Client: The target is a TrmB family transcriptional regulator from Thermoplasmata: MKYVPVEDDIKCSDIFHYLLDLNELDMKVYRHLSTDTKRADEIAEKIGKDRSTIHRSLQKLISCGLCKRERHLLDGGGHYYVYTAVPPEIVKKMVKSCIDSWYENMNDALKHFDDEFFSEK

The starting nanobody, numbered sequentially, is: QVQLQESGGGLVQPGGSLRLSCAASGRTFKIIMNSWFRQAPGKEREFVATALAGDGFIFYADSVQGRFTVSRDNAKNTVYLQMNSLKPEDTAVYYCAIKDFSGLGLGSGYWGQGTQVTVSS

A model of the two together, with the target as the first chain:
Amino acid sequence: MKYVPVEDDIKCSDIFHYLLDLNELDMKVYRHLSTDTKRADEIAEKIGKDRSTIHRSLQKLISCGLCKRERHLLDGGGHYYVYTAVPPEIVKKMVKSCIDSWYENMNDALKHFDDEFFSEK
Amino acid sequence: QVQLQESGGGLVQPGGSLRLSCAASGRTFKIIMNSWFRQAPGKEREFVATALAGDGFIFYADSVQGRFTVSRDNAKNTVYLQMNSLKPEDTAVYYCAIKDFSGLGLGSGYWGQGTQVTVSS
């Protein structure tokens, strides 16, 4: 009996997309934040995207726990925001937990296999 | 074929409290991500809180940090948002969202219909 090797490996970007609904732009934004804190307009300039697109990506990253926003006050009043990436070691732990939950869901699907067949006929 | 129903909204005085519930019905597996979003009139929907990987990681928007708390009752497939020290700027329709990996759905998300929260004197 021969085994068949798996040639199309899952990439890190597939894991983030699959588990967290993050696209390539979101991962690019995260990587630009991993070196230092940045304003949204700095990220937009670096990536070559408009500010609203970057802001939407930043909100998605915040909602998934990959970055944080901090408000900074100006001397004359007003404010601006800077964004900081969550450290990669923490992100790895979050992704690991998501993978474990996915695995548990697959096992639960197997437990209900007989119910699914009998409910259809 | 998960259906989500938010409840617990209403009118409350500033400084008051409300507890929102999000009940999942239908055939469900272990939920990987539970999120709360809100939308005030004329504004974009904004992130409020997330519980990721079965409550392993919990994050809040900076505007609600320390005032809002997410919790889950897995036996009831229900997520809660405890909202304390409510302010007029918390007035919005609050939406529950979940992600699970039921069947072959990759990163499938489900949204509720929303529940109105109004904070005014």

Consultant: All structures and binding effects here come from computation rather than measurement.

Client: Does I32Q/L106R compromise predicted recognition of the target?

Consultant: Yes, severely. In the starting design, our template, CDR1 residue I32 packs against target C98, S101 and W102, and CDR3 residue L106 against target Y18. The candidate has no reliable pose. Putting polar side chains at two nonpolar contacts may be the cause, though neither replacement is tested alone.

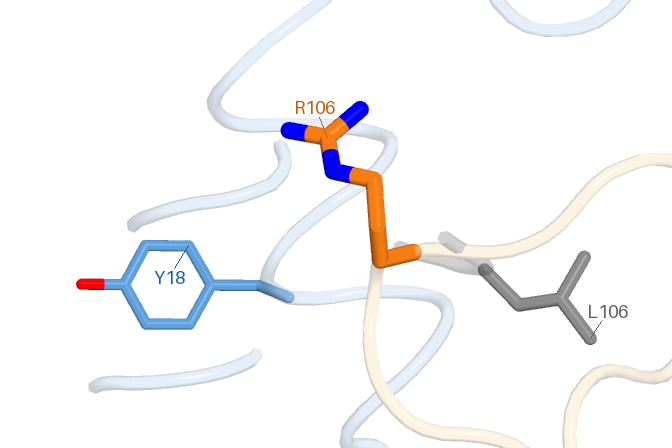
L106R beside target Y18, with the old side chain gray, the new one orange and target residues blue. Throughout, dashed lines are the polar contacts of just the one model drawn; the text follows the consensus of the predictions, so the two can differ.

Client: Does F57M/F101I show enhanced predicted affinity over the template?

Consultant: No, it is greatly diminished. F57 in CDR2 rests on target K93 and M94, and F101 in CDR3 on target L19 and W102. Both replacements stay hydrophobic but give up a flat ring, so shape may matter. No dependable pose emerges to check that.

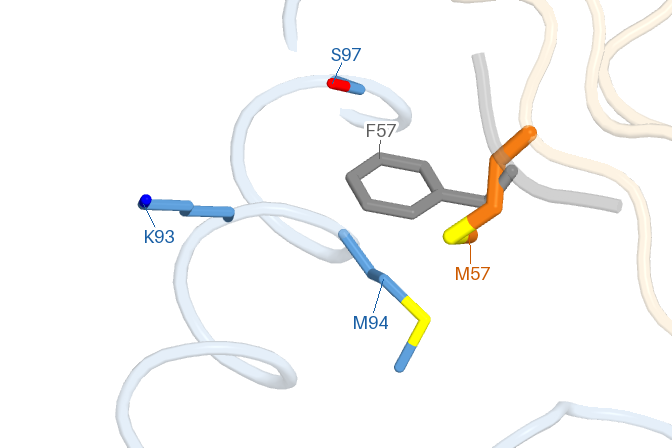
F57M laid onto the template's pose, near target K93, M94 and S97.

Client: My colleague expects F29Y/T50L to bind more poorly than the template. Is that so?

Consultant: Yes, far more poorly in the prediction. F29 in CDR1 lies against target N105, D108 and A109, while T50 in CDR2 hydrogen-bonds to the backbone of target S63. Leucine lacks the hydroxyl for that bond, a possible cause, but the candidate's placement is uncertain.

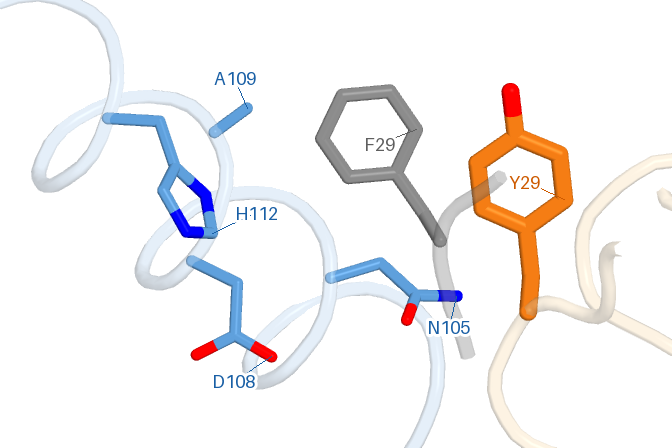
F29Y near target N105, D108, A109 and H112.

Client: Does K99D/F101V compromise recognition?

Consultant: Yes, predicted recognition suffers badly. K99 in CDR3 forms a salt bridge with target D21, which aspartate would probably repel, and valine offers target L19 and W102 less surface than F101 does. These are inferences, since no trustworthy pose results.

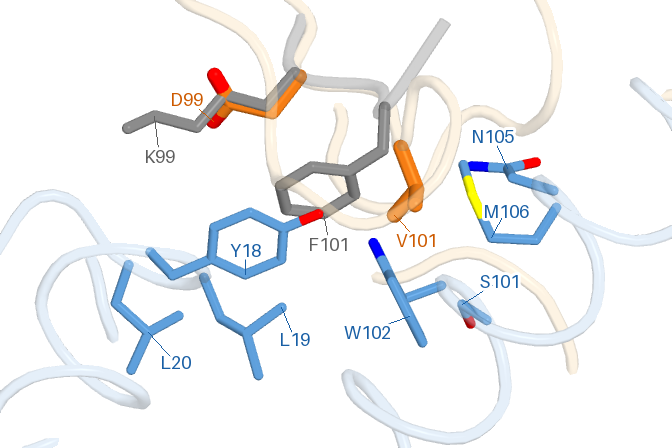
F101V and K99D laid onto the template's pose, with target residues including L19, L20 and W102.

Client: Does I32A/F57L/L106F enhance affinity over the template?

Consultant: No, computed affinity falls steeply, and the pose is unresolved. Alanine trims the side chain facing target C98 and W102, leucine removes the ring on target M94, and phenylalanine adds bulk by target Y18. Any of them could be responsible.

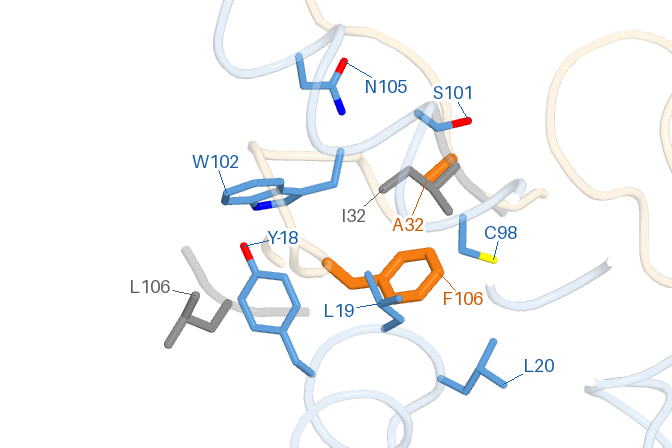
I32A and L106F laid onto the template's pose, with target residues including Y18, C98 and W102.

Client: Is my colleague right that K30R/L52I binds more poorly?

Consultant: No, it is predicted to bind more strongly, and becomes the template. In CDR1, K30 has a salt bridge with target E104 and a backbone hydrogen bond to target N105. R30 keeps that bond, adds another to N105, packs against E104 and pairs its charge with target D108. In CDR2, I52 retains leucine's contact with target M94 but loses C98. Arginine's longer reach and extra donors plausibly help, though the replacements share the credit.

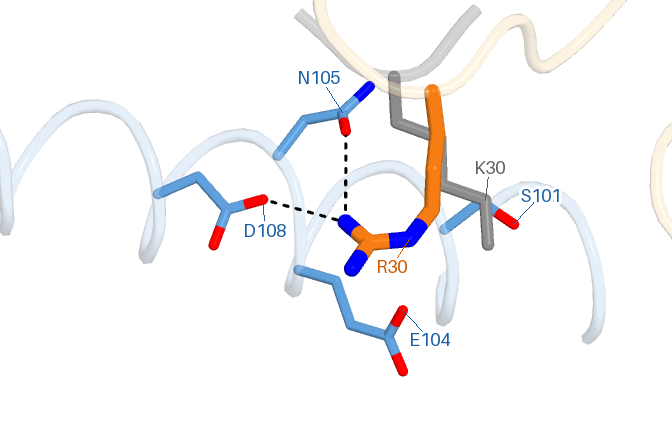
K30R among target S101, E104, N105 and D108.

Client: Does F29Y/F57I compromise recognition?

Consultant: Yes, heavily, according to the prediction. The binder adds a hydroxyl beside target N105, D108 and A109 and loses the ring on target K93 and M94. Without a credible pose, the contacts cannot explain the drop.

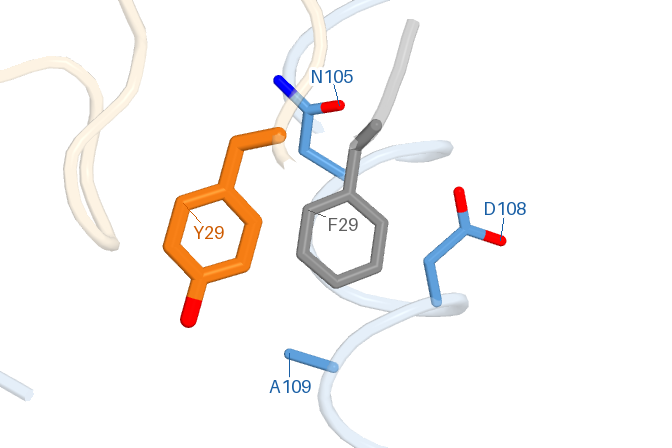
F29Y beside target N105, D108 and A109.

Client: Does F57Y/L104G show enhanced affinity?

Consultant: No, the modelled affinity is much diminished, with no settled pose. Tyrosine adds a polar group to the ring by target M94, and L104 in CDR3 only grazes target M106. Glycine might loosen that loop, but the cause remains open.

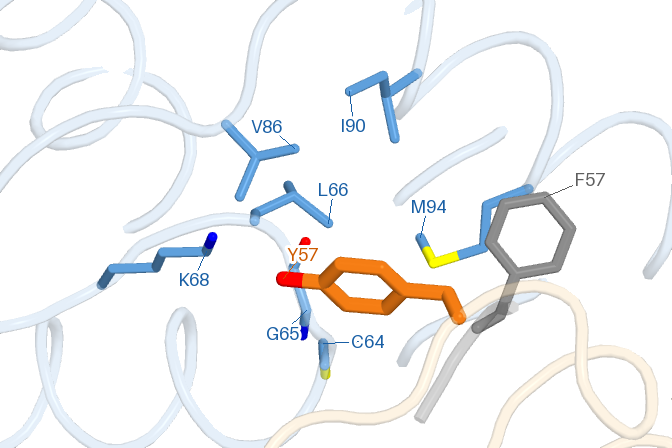
F57Y laid onto the template's pose, with target residues including G65, I90 and M94.

Client: My colleague thinks I32F/F59A binds more poorly. What is your opinion?

Consultant: The prediction agrees with your colleague. Phenylalanine enlarges the side chain facing target C98, S101 and W102, while alanine removes the CDR2 ring covering target G65 and M94. Losing that cover could be costly, although the new pose is too doubtful to tell.

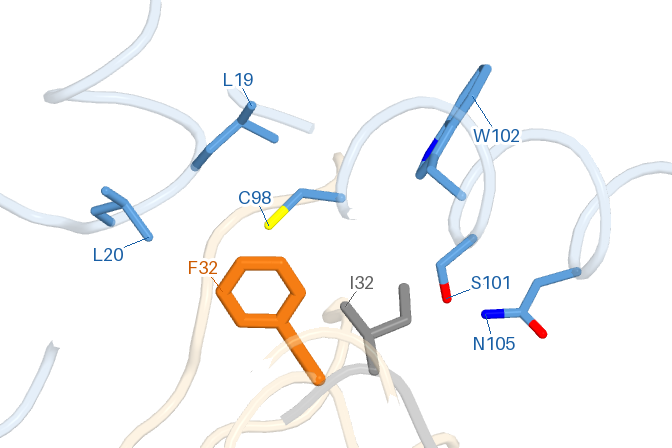
I32F with target residues including L19, C98, S101 and W102.

Client: Does F29Y/L106P compromise recognition?

Consultant: No, predicted recognition improves, and this becomes the template. Y29 stays on target N105 and A109 but leaves D108, and P106 packs against target H17 where leucine met Y18. Binder G107 gains a backbone hydrogen bond to target D21, I52 reaches target C64, and A53 trades a hydrogen bond to target S97 for packing. Proline may stiffen CDR3 usefully, and the earlier F29Y losses evidently depend on context.

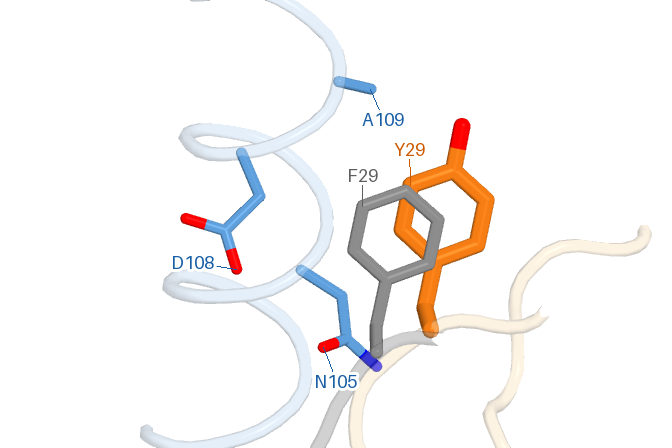
F29Y with target N105, D108 and A109.

Client: Does T50A/G103S enhance affinity over the template?

Consultant: No, it is predicted to be far weaker. A50 loses the hydrogen bond to the backbone of target S63 and hardly reaches that residue. CDR3 position 103 makes no lasting contact as glycine or serine. Together with the T50L candidate, this suggests the hydroxyl matters, though serine could also disturb the loop.

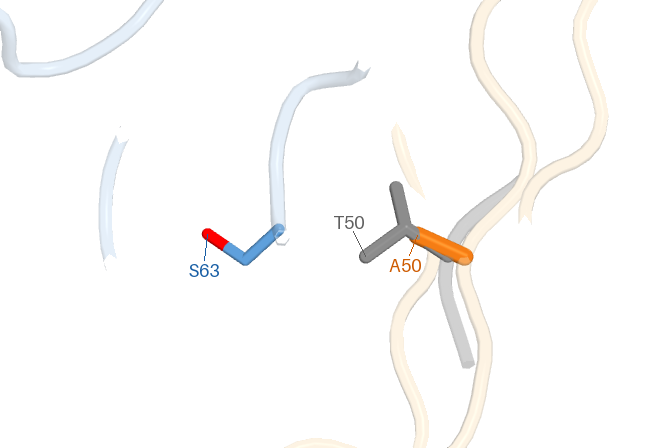
T50A beside target S63.

Client: Does A53G/L104G bind more poorly, as my colleague suspects?

Consultant: Yes, in the prediction it does. A53 in CDR2 packs against target S97, whereas G53 merely brushes S97, C98 and S101. Position 104 loses its faint contact with target Y18. Binder G54 gains a backbone hydrogen bond to S97, apparently too little to offset lost packing or added flexibility.

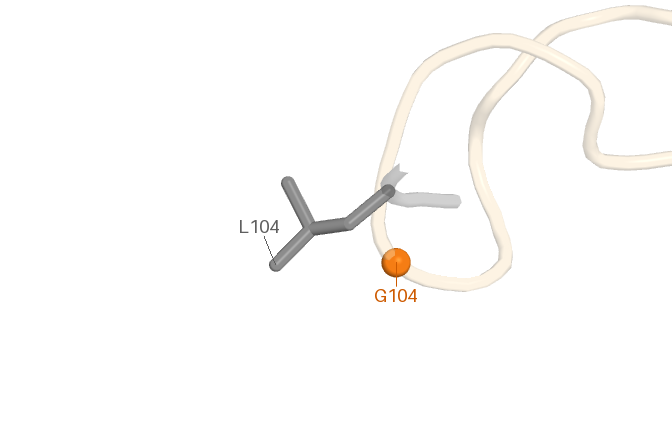
L104G, with the old binder laid onto the new pose and no target residue close enough to draw.

Client: Does A53V/F57L compromise recognition?

Consultant: Yes, computed recognition drops sharply. Valine may crowd target S97, where alanine fits, and leucine reshapes the contact F57 makes with target K93, M94 and S97. There is no convincing pose to confirm either effect.

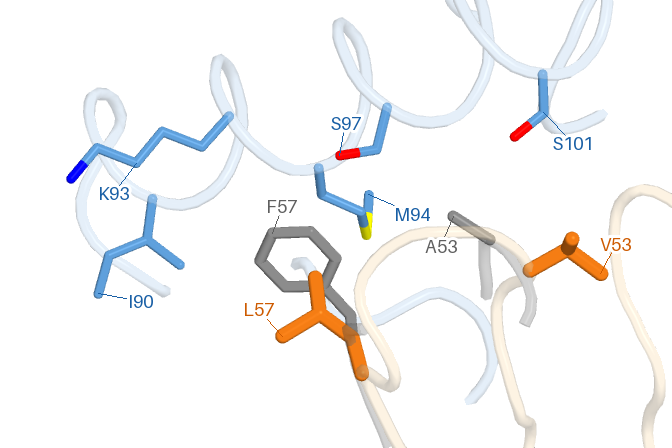
F57L and A53V laid onto the template's pose, with target residues including K93, M94 and S97.

Client: Does F101L/G107A show enhanced affinity?

Consultant: No, predicted affinity is diminished. F101 packs against target L19 and W102 and has a backbone hydrogen bond to W102; L101 keeps only the W102 packing. In CDR3, A107 loses glycine's hydrogen bond to target D21. All the aliphatic replacements of F101 accompany losses, suggesting that its ring suits this patch.

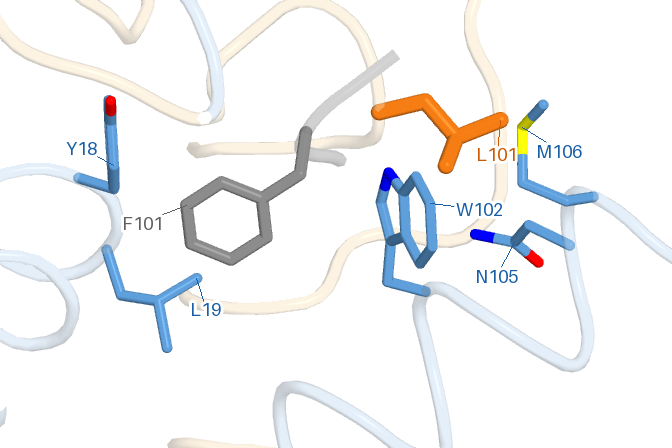
F101L with target residues including Y18, L19 and W102.

Client: My colleague believes F57I/G107A/G109T binds more poorly. Do you agree?

Consultant: No, stronger binding is predicted, so it becomes the template. The pose shifts, and I57 only skims target S97, giving up the packing of F57. A107 exchanges the bond to target D21 for a backbone-to-backbone hydrogen bond with target Y18 and packing on L19. T109 in CDR3, where glycine had no stable contact, hydrogen-bonds to D21 through backbone and side chain.

The framework gains too: E44 and R45 engage target H55, and E46 forms a salt bridge with target R69. Meanwhile, binder Y29 loses its packing and R30 its backbone bond with target N105, and I32 leaves target W102. F57I and G107A each appear in losing candidates, so the benefit probably depends on this combination and its new pose.

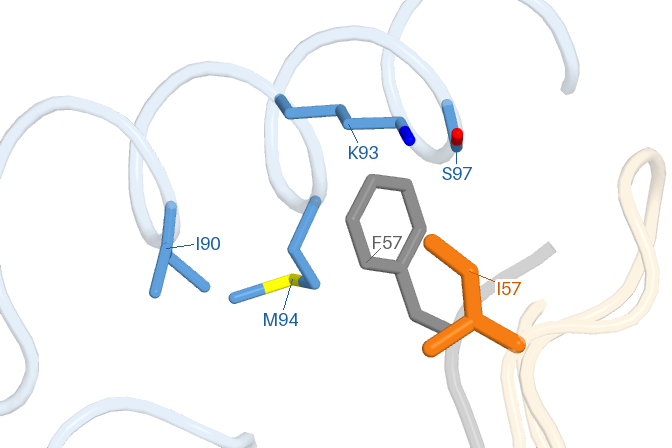
F57I near target I90, K93, M94 and S97.

Client: Does I32Y/S108K compromise recognition?

Consultant: No, modelled recognition improves, and both replacements are kept. Y32 preserves isoleucine's packing on target L19 and C98, adds S101, and hydrogen-bonds to the L19 backbone. K108 in CDR3, like serine, scarcely meets target D21. Binder R30, M33 and D55 lose contacts with target S101, C64 and S97, respectively. Tyrosine's combination of ring and hydroxyl is the likelier source of the gain, though it is not isolated.

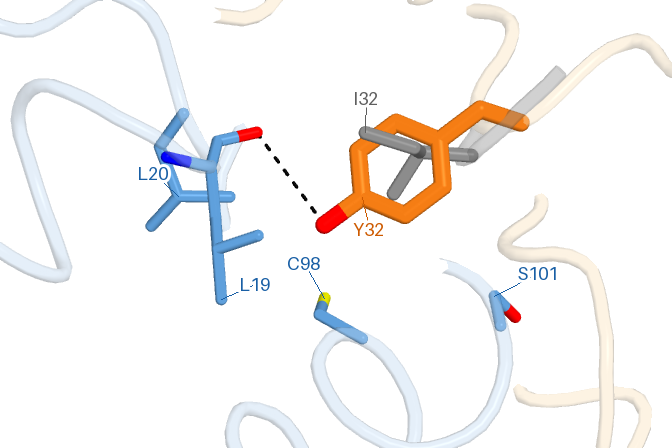
I32Y among target L19, L20, C98 and S101.

Client: Which design is best overall?

Consultant: This one, predicted to bind far better than the start and with a confident interface, carries F29Y/K30R/I32Y/L52I/F57I/L106P/G107A/S108K/G109T: QVQLQESGGGLVQPGGSLRLSCAASGRTYRIYMNSWFRQAPGKEREFVATAIAGDGIIFYADSVQGRFTVSRDNAKNTVYLQMNSLKPEDTAVYYCAIKDFSGLGPAKTYWGQGTQVTVSS

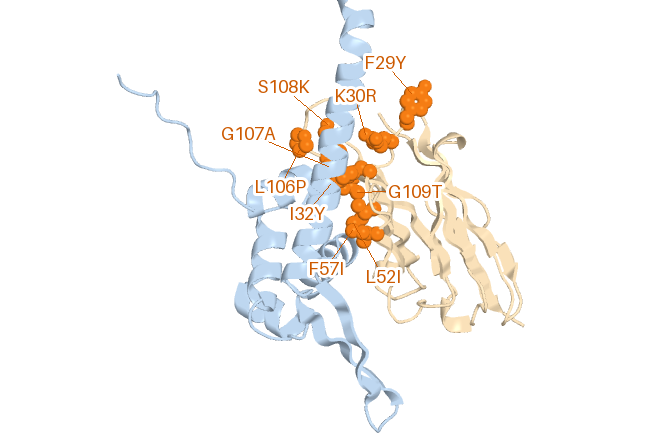
The final complex, with the target pale blue, the binder pale orange and side chains that differ from the start as orange spheres.

Client: What does this target want from a binder?

Consultant: The predictions favor aromatic side chains around target L19: F101, which also meets Y18 and W102, and Y32, whose hydroxyl can bond to the backbone. They favor hydrophobic I52 and I57 on target M94, and F37, F47 and F59 around target S63, with T50 bonding to its backbone. In CDR3, L104, P106 and A107 hold target Y18, while T109 supplies hydrogen bonds to D21. Complementary charges complete the interface: binder R30, E44 and E46 pair with target D108, R51 and R69, respectively.

They disfavor removing the hydroxyl at binder position 50 or the rings at 59 and 101, an acid at 99, and glycine at 104. Positions 29, 57 and 107 depend on context. Since every candidate combines replacements, these preferences remain inferences.